A glycine in a short loop between two helices marked the centre of the binding site on the target, a DUF1127 domain-containing protein from Paracoccaceae. The backbone around it was open to hydrogen bonding, with hydrophobic and charged side chains nearby. The binder was an antibody Fv. All structures and outcomes described here were predicted by computation, and none was checked by experiment.

Target sequence: MHAAALSGPARSRTTTAANNTNHGLLLRVRAYFAGRRVERRTLEELGMTTNRELADLGLSRYDVPRIAALAGRQAAEKFLSA

Starting design: VH: QVQLQESGPGLVKPSETLSLTCTVSGFSPSNYADHWVRQAPGKGLEWLGVIWPNGIALYNTPFTSRLTISVDTSKNQFSLKLSSVTAADTAVYYCAREYKGALIHWGQGTLVTVSS VL: EIVLTQSPDFQSVTPKEKVTITCRASQSVEDLLHWYQQKPDQSPKLLIKHASTSESGIPSRFSGSGSGTDFTLTINSLEAEDAATYYCQQIFSSPRTFGQGTKLEIK

In silico complex, binder last:
């Protein structure tokens, strides 16, 4: 069973002097949908997971929506700081 | 082989913030979660919360407004901050590492006394 | 929140006796319940996982059974070093509550 949303820290967002990251409106829209994609995938993965498997990850079925939302917000934030 | 050690002040004044750090050493398998559990003198175990390596945390309901758990994987550490403490927060605080739902490795525990 | 109620709270026991400790959950936790032992001035130690699976290195005199709401930890032939407080913990739902504990002392 895989729960990518609970894996180790996301990659560093260290910025160099030649940073090509654009924080404009278009980039913020893309970050939003990146976060929604991660949230949806997390819900799907954990929704297919038994109560035993969830418990073995430290979760309950009742935690799944909150965990998915947190994973989505984290993904959007990482997208913007990349 | 995995070892956990709690550290931090043993005495905290009322209304201040209790701050503890757990340092993890030794070889550790992947897919773990780290917990804080406390035990008031003469009382039972009370689960406080859990944090995963990615920084996501869940808290016991009465603590959601006062408790923050954080992790620093580069230092193999995770920490606890409990704000606005009272005498009721006097306890031995344990850190523990979970594998597959069970708290396998425990620190030795550290007594924190909340007193003027 | 799921409340776990252990019975008895305290028991004074003679070595070699069979000891039974119960844990009752306020709602079903399936088999998602663990047992821990805490000796005086020590950290808790995992004994039994998922109601009935013994952790590696645990003496065979310890066994667990039950599912749903009713769980039992059994010590078949008590040894002096088994004087400790025993806790059940459910992992079915957050918060992952512990029972109030059962303290065993040796006569």

Residues are numbered sequentially along each chain. Binder residues carry the label VH or VL, and unlabelled residues belong to the target.

In the starting model, VH W52 lay against L6, G58, L59 and I67 and hydrogen-bonded to the L57 backbone. Its CDR-H2 neighbours reached the target's N-terminal segment and the helix running from Y62 to Q74. CDR-H3 and CDR-L3 met the backbone around A55 to G58, while CDR-L1 and CDR-L2 engaged the helix bearing N51 and R52. Each variant was made from the best design so far, the incumbent, and compared with it.

The VL S94→K variant, modelled in complex with the target, was seemingly a weaker binder. The CDR-L3 serine had hydrogen-bonded to D63. Although lysine could in principle pair with that aspartate, the variant could not be placed on the target reliably, so its contacts remained unknown. The starting design was kept.

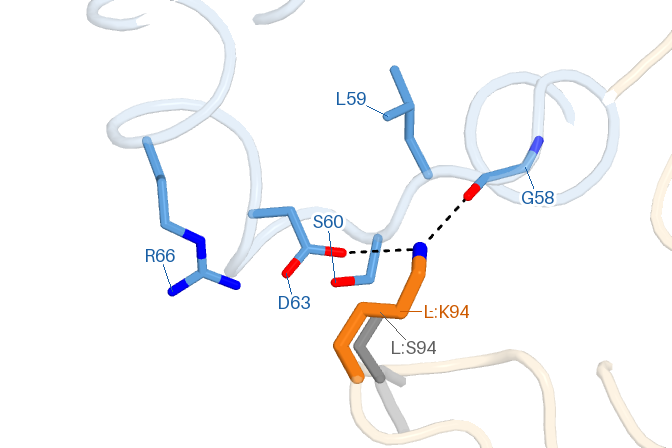
VL S94→K near target G58, L59, S60, D63 and R66, with the old side chain in gray, the new one in orange and target residues in blue. Throughout, dashed lines are the polar contacts of just the one model drawn; a bond that most other predictions lack is treated as absent in the text.

When VH A57→I was introduced, predicted binding weakened. This CDR-H2 alanine had only grazed L70, and the isoleucine variant gave no dependable model of the complex. A larger, β-branched side chain may have disturbed the loop, but no contacts were available to confirm this. Alanine was retained.

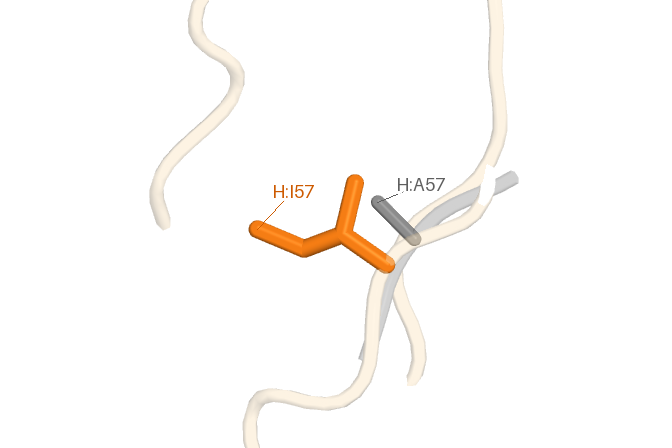
The site of VH A57→I, with no target residue near enough to be drawn.

In the computational screen, VH E98→Q was predicted to strengthen binding greatly. The CDR-H3 glutamate had hydrogen-bonded to the backbone of G58, whereas glutamine bonded to the backbone of D56 and L57. Carbonyl oxygens are typically exposed at the end of a helix, so a neutral amide able to donate hydrogen bonds probably suited this spot better than a carboxylate, particularly beside the acidic D56. This variant became the incumbent.

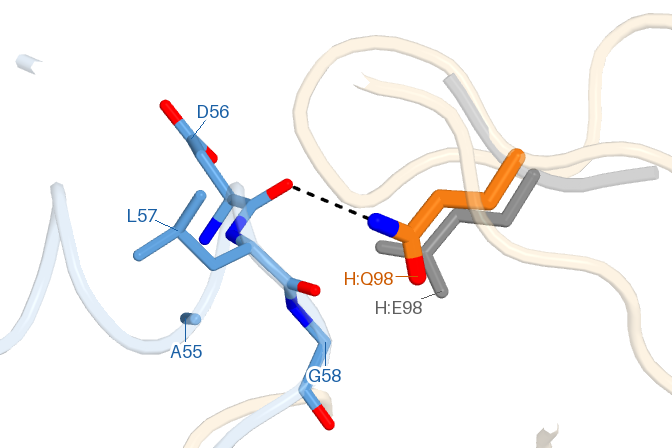
VH E98→Q beside target A55, D56, L57 and G58.

Modelled with the target, the VH K100→H variant seemed no different as a binder. Lysine and histidine each made only marginal contact with D56, suggesting that this CDR-H3 side chain contributed little to the interface. The mutation was not carried forward.

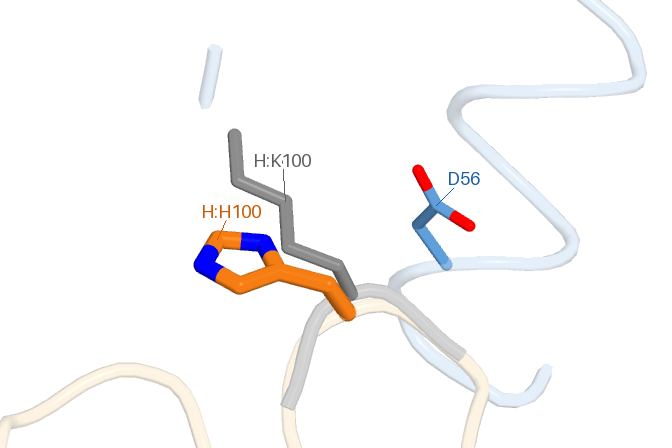
VH K100→H and target D56.

With VH N54→L in the binder, binding was expected to weaken. The CDR-H2 asparagine had hydrogen-bonded to the A5 backbone and rested against L6; leucine kept only the main-chain bond to Q74. Elsewhere, VL R96 exchanged its bond to the A55 backbone for bonds to the backbone of G58 and L59, and packed against L59. These gains apparently did not offset the loss of a small polar anchor on the N-terminal segment, and asparagine stayed.

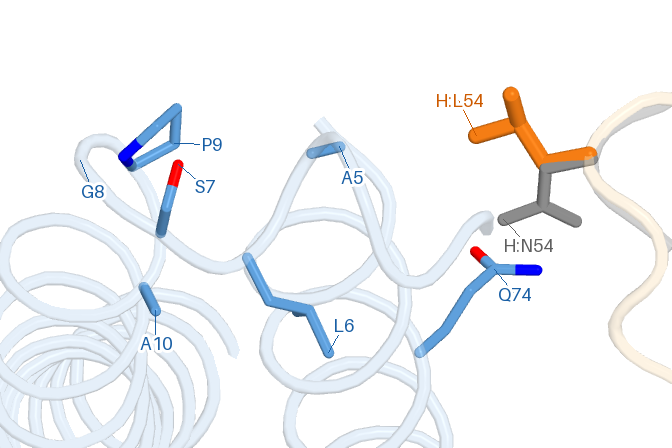
VH N54→L with target A5 to A10 and Q74.

The paired mutations VH Q98→M and VL I91→V were predicted to strengthen binding. Methionine gave up the glutamine's hydrogen bonds and instead lay against L57 and G58, while the smaller valine in CDR-L3 preserved the isoleucine's contact with A55. A flexible nonpolar side chain plausibly fitted the surface at L57 well, although neither mutation was tested alone and the gain could not be apportioned. Both entered the incumbent.

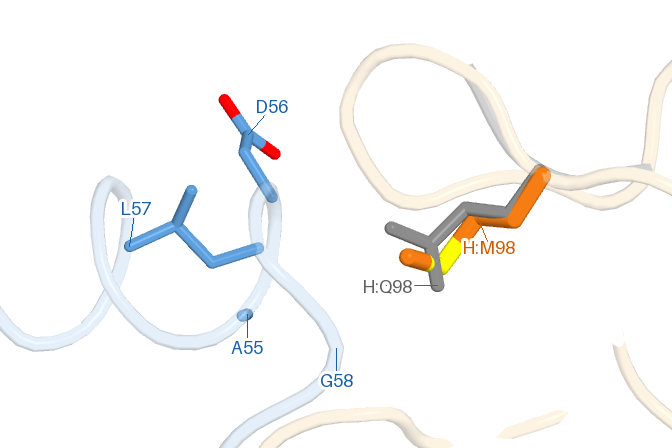
VH Q98→M next to target A55, D56, L57 and G58.

The variant combining VH I56→F and VH L58→S appeared in the model to be a weaker binder. In CDR-H2, the isoleucine had covered L70 and A71, and the leucine D63 and I67. Phenylalanine lay along D63, R66, I67 and L70, leaving A71, while serine scarcely reached D63 and R66. The VH A57 backbone gained a hydrogen bond to R66, but VL S94 lost its bond to D63. One ring seemed a poor substitute for two aliphatic side chains along this helix, and the pair was discarded.

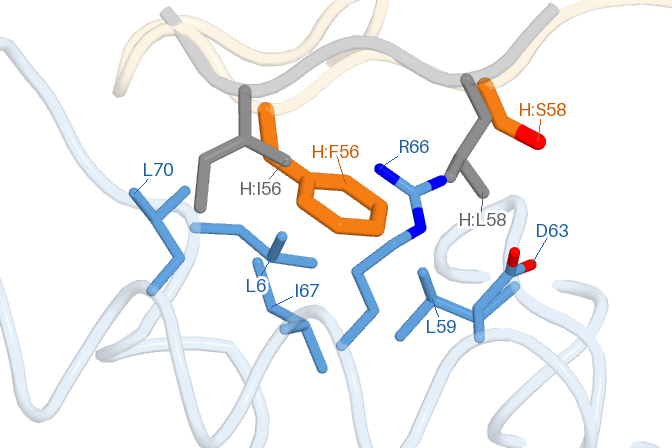
VH I56→F and VH L58→S with target L6, L59, D63, R66, I67 and L70, the old binder superposed on the new pose.

When VH M98→Y was introduced, computed binding weakened sharply. Tyrosine contacted A55 and G58 and hydrogen-bonded to the A55 backbone, but lacked the methionine's contact with L57. VH G101 lost its main-chain bond to D56, and VL R96 traded its A55 bond and G58 packing for a G58 backbone bond and a salt bridge with D63. The ring was probably too bulky for the centre of the interface. Methionine was retained.

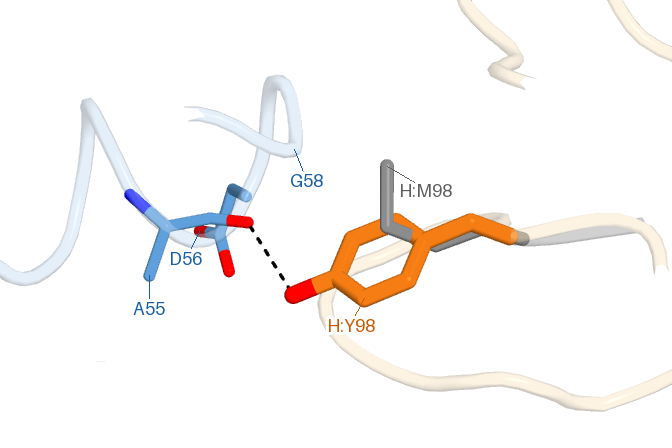
VH M98→Y with target A55, D56 and G58, the old binder overlaid on the new pose.

In the screen, VH L58→K together with VH K100→R was predicted to weaken binding greatly. The new lysine formed a salt bridge with D63, but left I67 and brought its positive charge close to R66. The arginine, like its predecessor, only brushed D56. Contacts of VH N54 with Q74, VH I56 with A71 and VH M98 with L57 also disappeared. Repulsion and lost packing offered a plausible explanation, though the two mutations were not separated. Neither was kept.

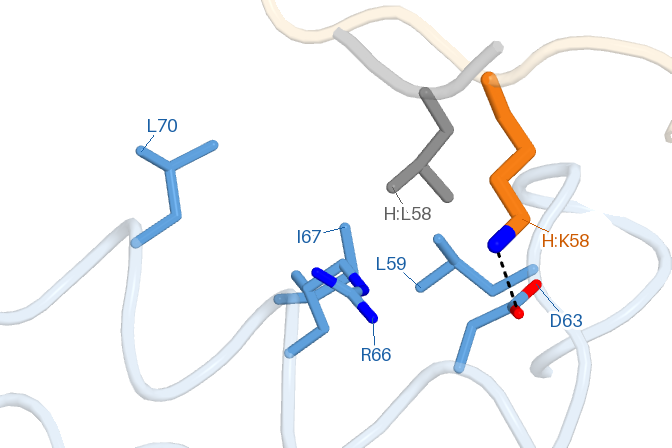
VH L58→K among target L59, D63, R66, I67 and L70.

As modelled, the VH I56→Y variant was seemingly a weaker binder. Tyrosine contacted I67 and L70 where isoleucine had contacted L70 and A71. VL F92 gained packing against N51, but VH N54 lost its bond to Q74, VH L58 its contact with I67 and VH M98 its contact with L57. As with phenylalanine, the ring missed A71, and it may have displaced neighbouring contacts. The incumbent was unchanged.

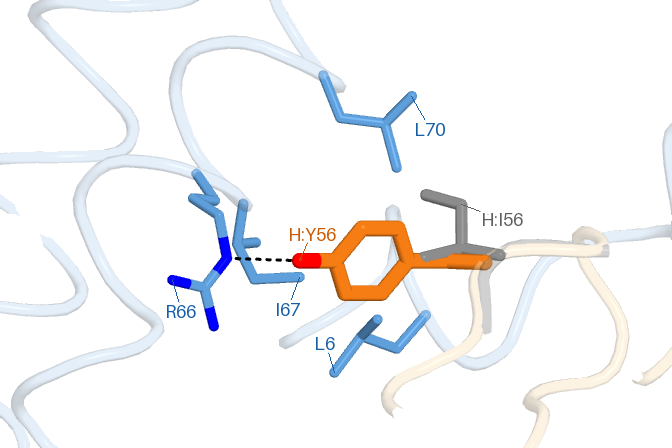
VH I56→Y with target L6, R66, I67 and L70, the old binder superposed on the new pose.

With VH K100→N introduced, predicted binding stayed about the same. Asparagine remained at the fringe of D56, as lysine had, which suggested that a positive charge here gained little from the nearby aspartate. Lysine was left in place.

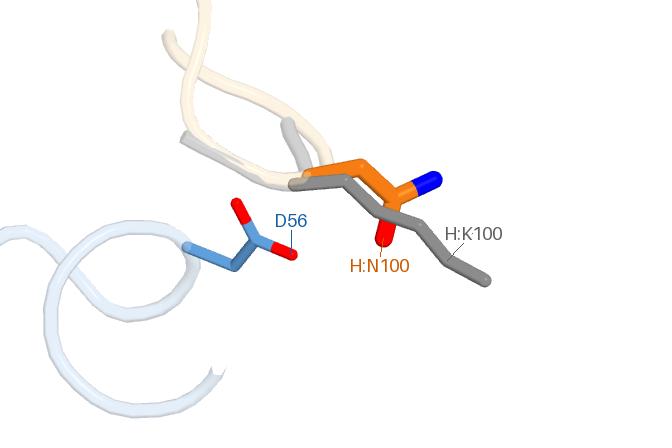
VH K100→N and target D56, the old binder overlaid on the new pose.

VH L58→Y was predicted to weaken binding substantially. Leucine had packed against D63 and I67, whereas tyrosine lay against D63 and R66. Serine, lysine and tyrosine had thus all failed to hold I67 from this position, pointing to that hydrophobic contact as the likely value of leucine. The variant was set aside.

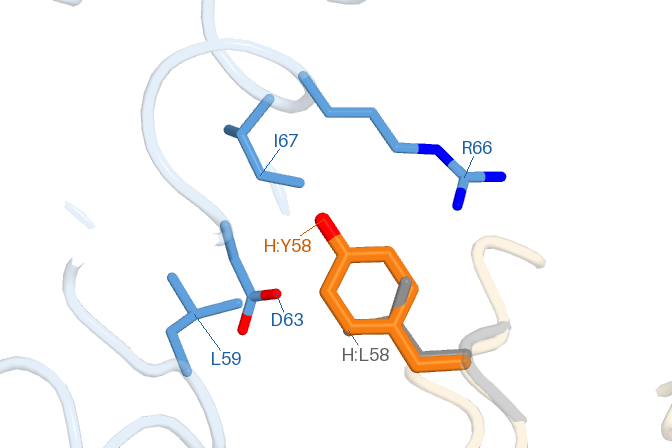
VH L58→Y with target L59, D63, R66 and I67, the old binder superposed on the new pose.

The variant carrying VH M98→N and VH K100→L, modelled on the target, seemed a much weaker binder. Asparagine hydrogen-bonded to the D56 backbone but did not replace the packing against L57 and G58; leucine made only the usual glancing contact with D56. Given the earlier tolerance at VH position 100, the short, polar asparagine was the likelier cause, although this was not isolated. Both mutations were dropped.

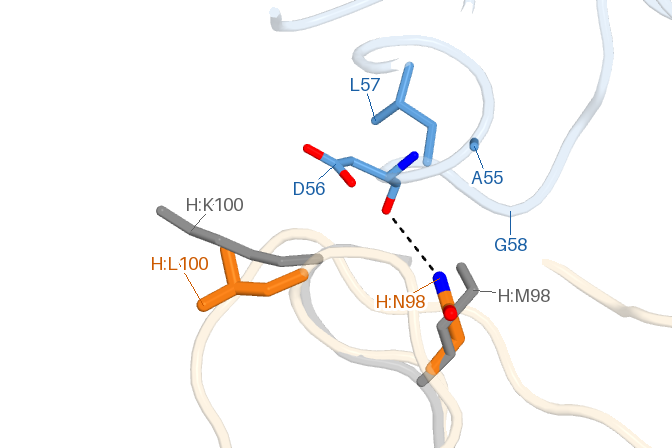
VH M98→N and VH K100→L with target A55 to G58, the old binder overlaid on the new pose.

When VH G101→Y was introduced, computed binding remained much the same. The CDR-H3 glycine had formed a backbone-to-backbone hydrogen bond with D56, which the tyrosine hardly touched. The contacts did not explain why losing this bond carried no evident cost. Glycine was kept.

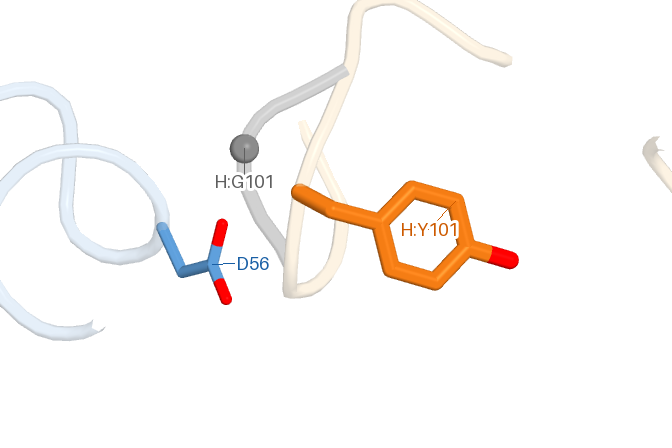
VH G101→Y and target D56, the old binder superposed on the new pose.

In the computational screen, VL F92→G was predicted to strengthen binding. The CDR-L3 phenylalanine had only skimmed N51, S60 and Y62, and glycine retained just a faint contact with S60. The gains lay elsewhere: VH N31 packed against H2, VH N54 formed a main-chain bond with G8, and framework residue VH T73 recovered a contact with P9 seen in the starting model. Removing a poorly engaged ring may have let the Fv settle closer to the N-terminal segment. This variant became the incumbent.

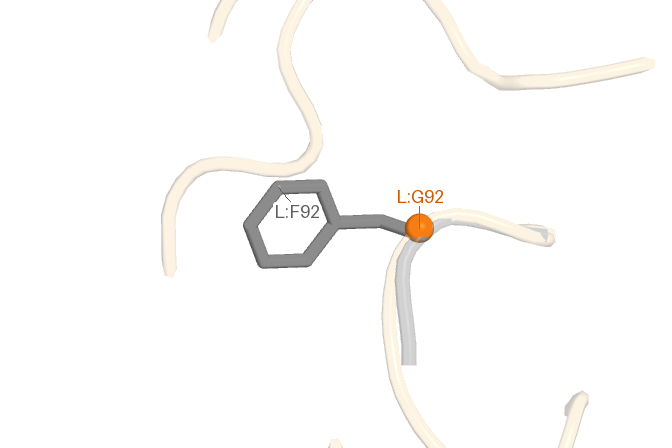
VL F92→G, the old binder overlaid on the new pose, with no target residue near enough to be drawn.

The modelled VL T53→D variant was seemingly no different as a binder. The CDR-L2 threonine had made no consistent contact with the target, whereas aspartate formed a salt bridge with R52; meanwhile, VH T73 lost its contact with P9. R52 was already engaged by VL D31 and VL H50, so another partner may have added little. The mutation was not adopted.

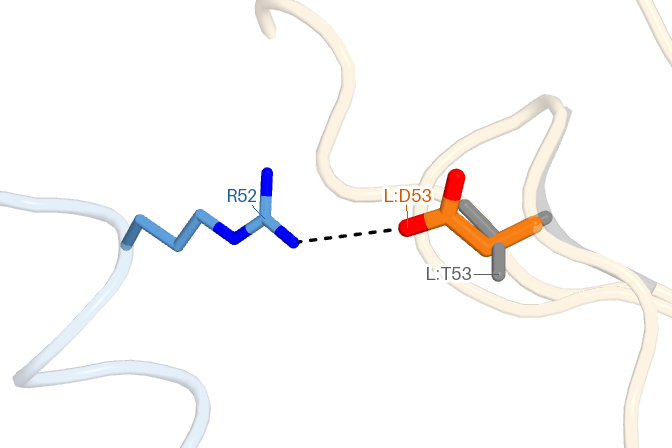
VL T53→D and target R52.

The best design overall carried VH E98→M, reached by way of glutamine, together with VL I91→V and VL F92→G. It was predicted to bind far better than the starting design, and its interface was modelled with confidence.

Final design: VH: QVQLQESGPGLVKPSETLSLTCTVSGFSPSNYADHWVRQAPGKGLEWLGVIWPNGIALYNTPFTSRLTISVDTSKNQFSLKLSSVTAADTAVYYCARMYKGALIHWGQGTLVTVSS VL: EIVLTQSPDFQSVTPKEKVTITCRASQSVEDLLHWYQQKPDQSPKLLIKHASTSESGIPSRFSGSGSGTDFTLTINSLEAEDAATYYCQQVGSSPRTFGQGTKLEIK

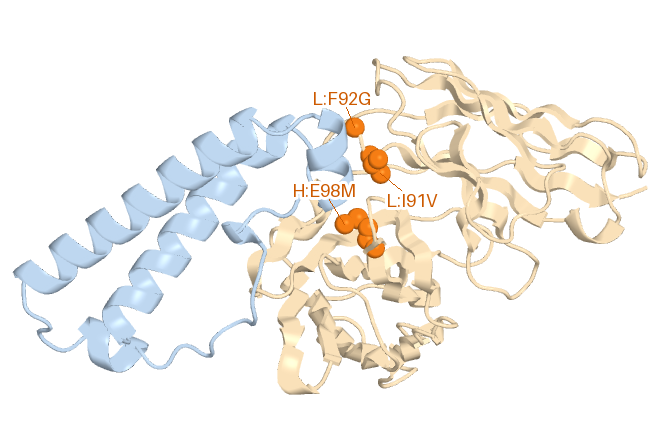
The final complex, with the target in pale blue, the binder in pale orange and side chains that differ from the start as orange spheres.

Taken together, the predictions favored an uncharged, flexible side chain of moderate bulk at VH position 98, facing L57 and G58. Methionine, accompanied by valine at VL position 91, fared best, followed by glutamine. In CDR-H2, they favored aliphatic residues against the target helix, with VH I56 on L70 and A71 and VH L58 on I67. Small polar residues were preferred at VH N54, for the A5 backbone, and at VL S94, for D63, while a small residue was preferred at VH position 57 and glycine outperformed phenylalanine at VL position 92. VH W52 in the hydrophobic patch, VL R96 on the central backbone, and VL D31 and VL H50 around R52 also formed the final interface, though none was varied.

The predictions disfavored a negative charge or an aromatic ring at VH position 98, rings at VH positions 56 and 58, and any tested replacement of VH L58 that gave up I67. They were largely indifferent to the single mutations at VH positions 100 and 101. No variant that added a salt bridge improved on its incumbent, so close steric fit appeared to count for more at this site than additional charge pairing.